# Minibinder edits against a low molecular weight phosphotyrosine protein phosphatase

The starting design is a 64-residue, three-helix minibinder modelled against a low molecular weight phosphotyrosine protein phosphatase from Dikarya. Every structure here is predicted, and every binding outcome is computed from those structures rather than measured.

Target: MSLKISVLFVCLGNICRSPMAEAVFRDEVQKAGVSDHFDIIDSCGTGAWHVGNLPDPRTVDVLTANGIYTEHLARKLKLTDFKKFDYVFAMDRSNLQNIKRVCPSDAKTQVALFGDYGSTGVSKIVEDPYYGGDDGFQLCYEQLVDFSRNFIQKVVR

Starting design: QSDEEFEARMGQIILRILVKRYGKKRGERIFHRFIHRQNDKYGADEYPSEAQIFKDLEELIAEQ

Folding the sequences together gives this model.
Amino acid sequence: MSLKISVLFVCLGNICRSPMAEAVFRDEVQKAGVSDHFDIIDSCGTGAWHVGNLPDPRTVDVLTANGIYTEHLARKLKLTDFKKFDYVFAMDRSNLQNIKRVCPSDAKTQVALFGDYGSTGVSKIVEDPYYGGDDGFQLCYEQLVDFSRNFIQKVVR
Amino acid sequence: QSDEEFEARMGQIILRILVKRYGKKRGERIFHRFIHRQNDKYGADEYPSEAQIFKDLEELIAEQ
């Protein structure tokens, strides 16, 4: 029996992308029947501007359209997260840079783009969808499903 | 009061200012832009003062 894996998803505000990633990943873990392999699944932001807020309604809308529920409240990345989580996944390169600025040098946590697990032809960067049209949030959802499935297949054997 | 609680409170205040000045939709879009400028200007381990945050906000408003 391998140790249970804890996964943290990180964007800037923790209302659009990373709460979507958390909810999608939890759903994919459940659908794959591998919940016993995971411990903590959570998300946070590199900034605190939206702390205490529910996800953006457009994130909620995309999740609801796919039968996925969340009541995640935005929170900021903490130093203790690098003790709790085995994987800390950035949505974009700015997120990655900010995670690395605060990650302790002796942390065992794997810090990477979530999109490093992306299929060929799927963009590795989950772009901030805030200014995009209706398609931006749907594109994020599709990327996050792809990344989640590939990651689960790689770490669950 | 933690730096996280302070930043969250500043966010609420700034959003209210921008929505009052520009309306809900445009105010929210400008707030989103403000957050990204803060992110570009300050690393995740940097904590500008309240005075500096409002100075940064005034610069953004002047560009609109």

The binder's helix 2 lies across the target's L12, W49, H50, D128, Y130 and Y131, and reaches S94 and N98. Helix 1 meets the target's A48, W49, V51 and K76, and helix 3 also touches W49. The loop after helix 2 faces the target's N98 and R101.

Each trial edits the best design so far, called the parent, and is compared with it. Edited positions always belong to the binder.

## Trial 1: E28→V/R33→V

In helix 2, E28 and R33 make backbone hydrogen bonds to the target's Y130 and Y131, respectively. The complex bearing both valines is likely much looser than the parent's, so the parent stays.

The prediction no longer places the binder reliably. Valine is β-branched and a poor helix former, so the pair may disturb helix 2.

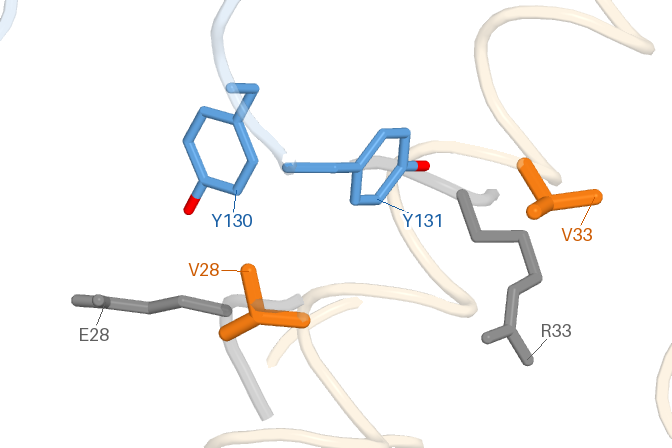
E28→V/R33→V beside the target's Y130 and Y131, with old side chains gray, new ones orange and target residues blue. These views use one predicted model apiece and draw its polar contacts as dashes; the text counts only contacts that most of the models share.

## Trial 2: E7→Q

E7, in helix 1, rests against the target's A48 and W49, hydrogen-bonds to W49 and the A48 backbone, and forms a salt bridge with K76. In this binder, E7→Q is predicted to boost binding, and it is carried forward.

Q7 keeps the packing and the A48 bond but gives up the salt bridge and the W49 bond. A neutral side chain probably costs less to bury against alanine and tryptophan.

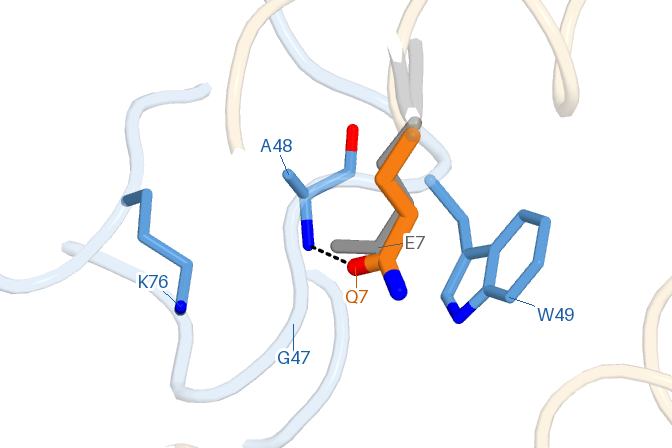
E7→Q with the target's A48, W49 and K76.

## Trial 3: E4→D

In the parent, E4 of helix 1 lies against the target's A48 and K76. The prediction for E4→D is a neutral change, and it is not adopted.

D4 touches the same residues with the same charge, so the shorter reach seems to matter little.

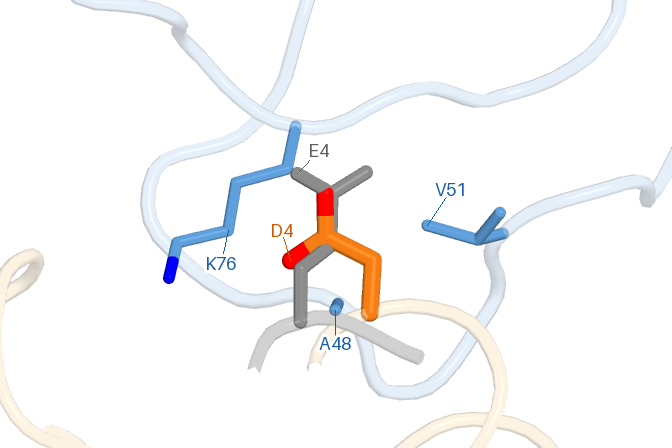
E4→D near the target's A48, V51 and K76.

## Trial 4: I53→V

I53 reaches from helix 3 to the target's W49. For binding the target, I53→V presumably leaves the binder on par with the parent, which is retained.

The smaller valine only grazes W49, suggesting that close packing from this position is not essential.

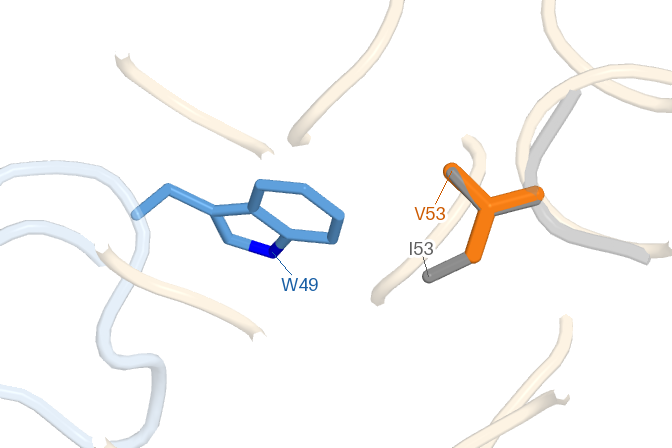
I53→V beside the target's W49.

## Trial 5: A8→E/D45→E

A8, in helix 1, sits against the target's V51. D45, in the loop, touches the target's V102 and pairs with R101. Predicted binding goes down sharply, and both edits are dropped.

E8 only brushes A48, W49 and V51. E45 keeps V102, but it and the binder's E46 both lose salt bridges to R101, and I53 leaves W49. Either a charge beside V51 or the disturbed loop could be responsible.

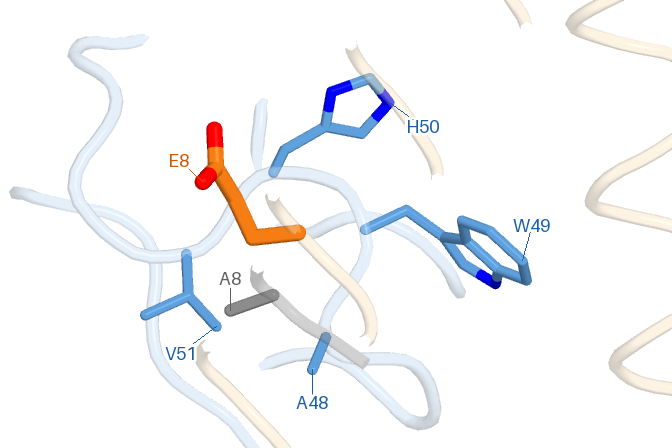
A8→E with the target's A48, W49, H50 and V51.

## Trial 6: G11→A/R29→K

G11, in helix 1, lightly touches the target's W49. R29, in helix 2, lies against the target's Y130 and Y131 and makes a backbone hydrogen bond to Y131. The edited complex is likely far looser, so the parent stands.

A11 presses against W49, while K29 keeps the backbone bond but loses the tyrosine packing. The binder's A44 loses its bond to the target's K76, and I53 leaves W49. Crowding at 11 and poorer aromatic contact at 29 are both plausible causes.

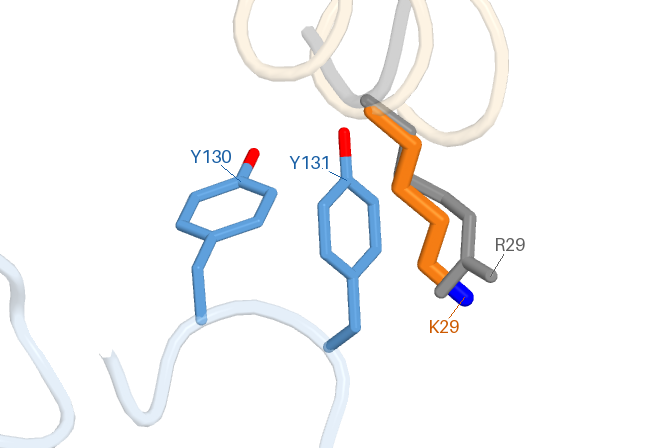
R29→K with the target's Y130 and Y131.

## Trial 7: Q12→K/A44→I

Q12, in helix 1, makes no consistent contact with the target. A44, in the loop, touches the target's N98 and makes backbone hydrogen bonds to K76 and N98. The pair is predicted to boost binding, and both edits join the parent.

K12 also stays clear of the target. I44 contacts T46, N98, R101 and V102 and keeps the K76 bond, although its N98 bond and the salt bridge from the binder's E46 to R101 disappear. The larger hydrophobic side chain plausibly fills spare room, but this trial cannot separate the edits.

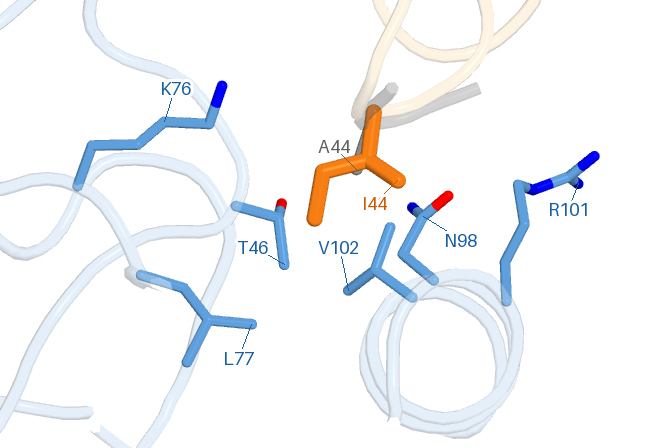
A44→I among the target's T46, K76, N98, R101 and V102.

## Trial 8: H32→F/Q38→W

In helix 2, H32 hydrogen-bonds to the target's D128 and nestles against Y130 and Y131, while Q38 touches the target's W49. The computed result is a large setback, and neither edit is kept.

F32 touches the same residues but cannot hydrogen-bond to D128, and W38 still meets W49. The binder's R29 loses its bond to Y131, and I44 loses R101. A nonpolar ring against aspartate may be costly, as may the bulk at 38.

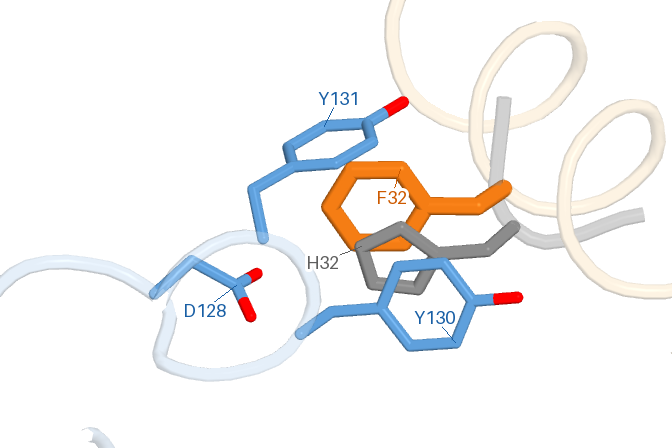
H32→F with the target's D128, Y130 and Y131.

## Trial 9: H32→M

Here H32, the partner of the target's D128, Y130 and Y131, changes alone. H32→M presumably makes the binder much inferior to the parent, so histidine stays.

M32 still meets both tyrosines and gains a backbone bond to Y131, while the binder's R29 loses its own and H36 now touches Y131. The D128 bond is gone. As with phenylalanine, packing apparently cannot replace that polar interaction.

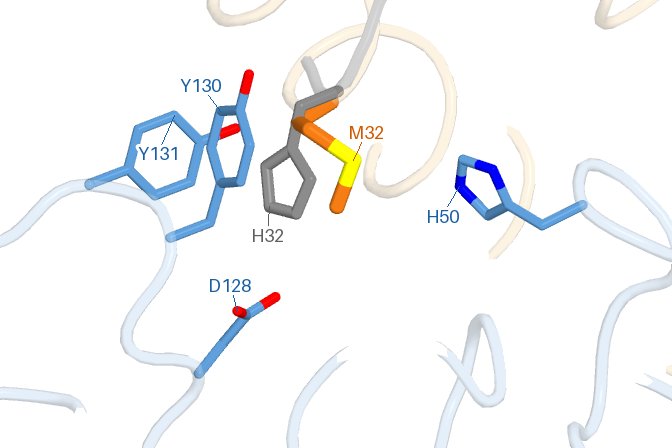
H32→M with the target's H50, D128, Y130 and Y131.

## Trial 10: Q7→W/I35→M

Q7 lies against the target's A48 and W49 and bonds to the A48 backbone. I35, in helix 2, sits among the target's L12, W49 and H50. Expected binding falls steeply, and the pair is discarded.

Both new residues keep their packing partners, and the binder's I14 reaches W49. However, position 7 loses its hydrogen bond, and the binder's E4, N39 and I44 lose K76, S94 and R101, respectively. The altered shapes around W49 may shift the whole binder.

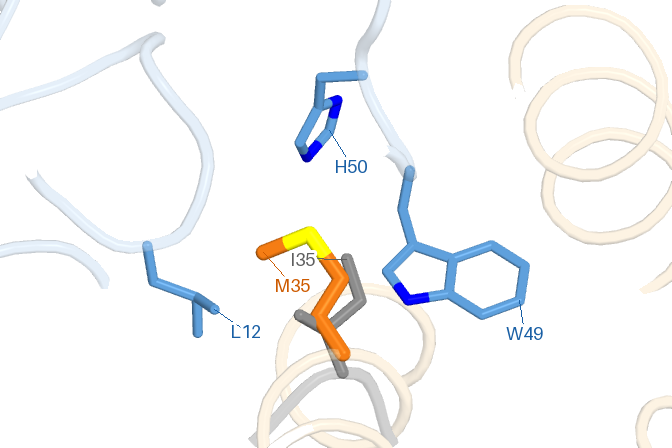
I35→M with the target's L12, W49 and H50.

## Trial 11: G11→Y

G11 has no side chain and only skims the target's W49. With G11→Y, the complex is likely much looser than the parent's, so glycine remains.

No dependable binding arrangement emerges. There is probably no room for a ring here, which also fits the possible crowding by alanine in trial 6.

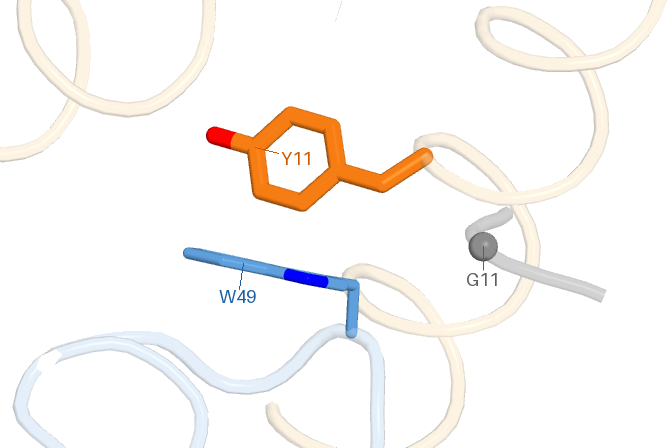
G11→Y beside the target's W49.

## Trial 12: I44→Q

I44 contacts the target's T46, N98, R101 and V102, and its backbone bonds to K76. I44→Q is predicted to reduce binding and is not kept.

Q44 retains only T46 and V102, and the binder's N39 loses its bond to the target's S94. This isolated edit favors isoleucine over glutamine, probably because the patch suits a branched, nonpolar side chain.

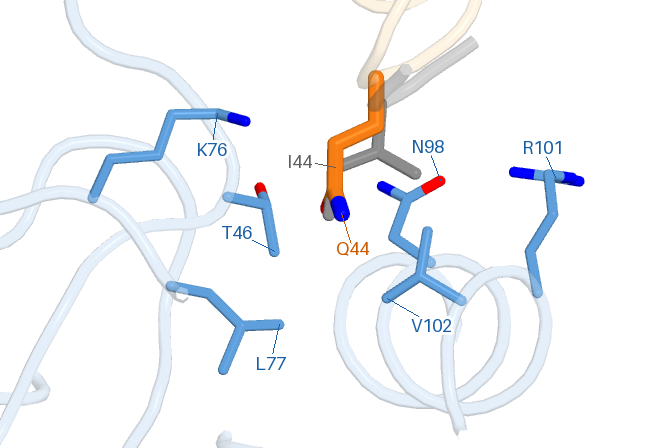
I44→Q among the target's T46, K76, N98, R101 and V102.

## Trial 13: E4→D/Q7→I

E4 touches the target's A48 and K76. Q7 touches A48 and W49 and bonds to the A48 backbone. The prediction for the pair is an improvement, and both edits are carried forward.

D4 and I7 keep the same packing partners, though the A48 bond goes and the binder's R29 leaves the target's Y130. Since E4→D was neutral on an earlier parent, I7 is the likelier contributor, although it is not tested alone. A medium-sized hydrophobic residue plausibly suits this nonpolar surface.

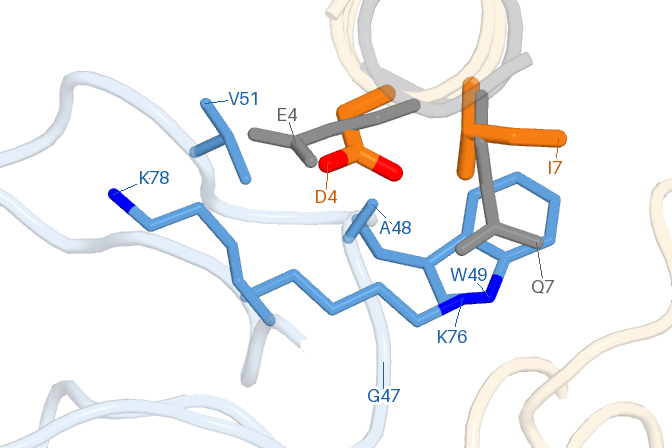
E4→D/Q7→I with the target's A48, W49, V51 and K76.

## Trial 14: N39→H/E46→L

N39, in helix 2, touches the target's L12 and hydrogen-bonds to S94 and N98. The binder's E46, in the loop, has no lasting target contact in this parent. The edits presumably make the binder inferior, and the parent is unchanged.

H39 keeps L12 but trades S94 and N98 for packing and a hydrogen bond with the target's T46. L46 stays off the target, and the I44 backbone gains a bond to N98. Losing the asparagine's bonds may explain the drop, though L46 could contribute.

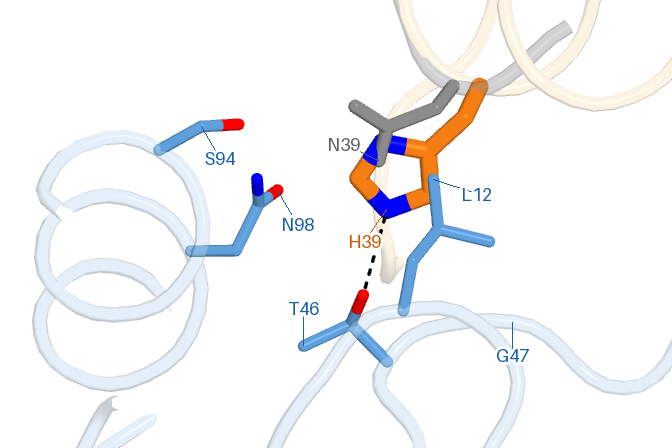
N39→H with the target's L12, T46, S94 and N98.

## Trial 15: A8→K

A8 sets its methyl group against the target's V51. Predicted binding goes down markedly with A8→K, so alanine stays.

K8 still touches V51 and bonds to its backbone. The binder's D4 gains a salt bridge to K76 and H36 presses closer to D128, while I53 leaves W49. The added contacts do not explain the decline; a long, charged residue may push helix 1 out of position.

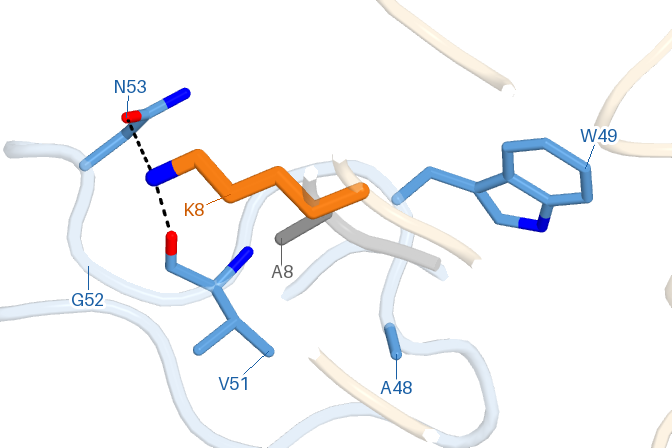
A8→K with the target's A48, W49, V51 and N53.

## Trial 16: D4→E/I44→Q

D4 lies against the target's A48 and K76. I44 now contacts T46, N98 and V102, with a backbone bond to K76. The complex with both edits is likely far looser, and they are dropped.

Both positions keep their partners, and Q44 adds a bond to the N98 backbone, but the binder's Y47 loses its bond to K76. The direction agrees with I44→Q alone, though the contacts hardly account for the size of the loss.

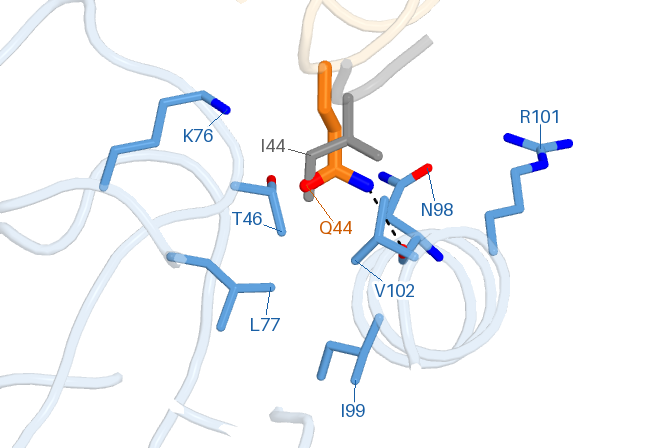
I44→Q with the target's T46, K76, N98 and V102.

## Trial 17: A8→D/R33→K

A8 rests on the target's V51, and the R33 backbone bonds to the target's Y131. These edits are predicted to reduce binding greatly, and neither is adopted.

Both contacts survive. The binder's D4 gains a salt bridge to K76, F31 reaches W49, and I44 swaps its K76 bond for packing. I53 leaves W49, as it does with every charged residue tried at 8. That points toward D8 without clearing K33.

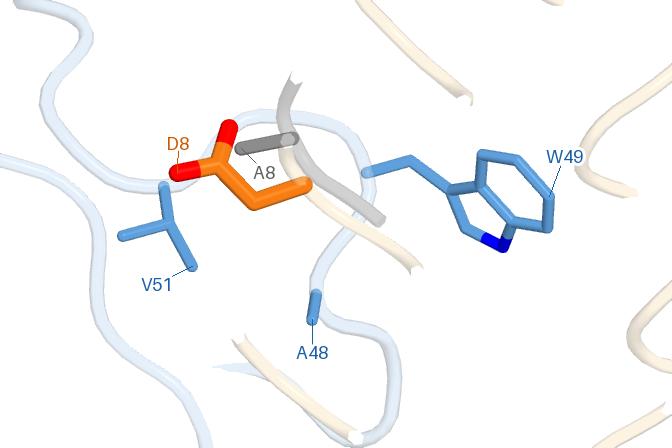
A8→D with the target's A48, W49 and V51.

## Trial 18: H32→V/I44→S

H32 bonds to the target's D128 beside Y130 and Y131, while I44 covers T46, N98 and V102 and bonds to K76. The computed outcome is a major setback, and the parent stays.

V32 keeps the tyrosines but loses D128, and S44 keeps only T46 and the K76 bond. The binder's I35 leaves H50, N39 bonds to T46 instead of N98, and E28 changes how it bonds to Y130. Both edits probably hurt, given the single edits at these positions.

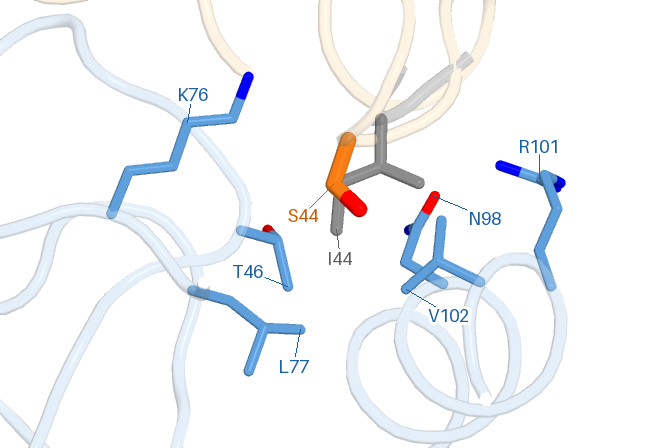
I44→S with the target's T46, K76, N98 and V102.

## Trial 19: R29→K/I44→Q

R29 touches the target's Y131 and bonds to it through the backbone. I44 meets T46, N98 and V102 and bonds to K76. The pair presumably makes the binder far inferior to the parent and is discarded.

K29 keeps its contacts, and Q44 loses only N98. Glutamine likely accounts for part of the decline, but these small differences do not explain its size.

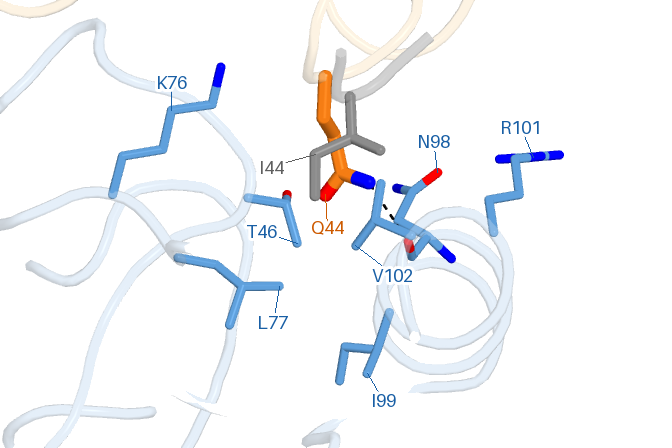
I44→Q near the target's T46, K76, N98 and V102.

## The final design

The best design comes from trial 13 and carries E4→D/E7→I/Q12→K/A44→I relative to the start. It is predicted to bind far better than the starting design, with a confidently modelled interface.

Final design: QSDDEFIARMGKIILRILVKRYGKKRGERIFHRFIHRQNDKYGIDEYPSEAQIFKDLEELIAEQ

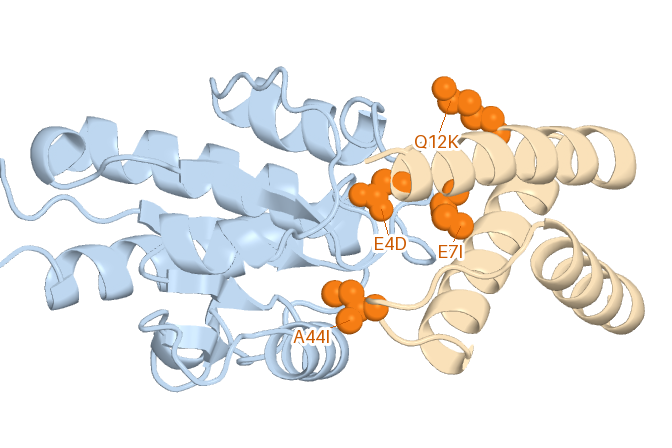
The whole final complex, with the target pale blue, the binder pale orange and side chains that differ from the start as orange spheres.

## What this target wants from a binder

The predictions favor a close, largely nonpolar fit around the target's W49, supplied by the binder's I7, F34, I35, Q38 and I53. At position 7, glutamine beats glutamate, and isoleucine appears in the best design. Position 53 tolerates valine, and position 4 takes either acidic residue when changed alone. Nearby, the predictions favor small residues: A8 against the target's V51 and G11 beside W49.

Along helix 2, they favor keeping the hydrogen bonds. The binder's H32 and H36 engage the target's D128, and every nonpolar replacement tried at 32 comes with much weaker predicted binding. N39 bonds to the target's S94 and N98, while the backbone at 28, 29 and 33 holds Y130 and Y131. In the loop, they favor isoleucine at 44, against the target's T46, N98 and V102.

The predictions argue against charge at 8, bulk at 11, glutamine at 44 and losing the bond from 32 to D128. The other unfavorable replacements appear only in pairs, so their individual costs are uncertain. An extra hydrogen bond or salt bridge does not by itself signal better predicted binding on this surface.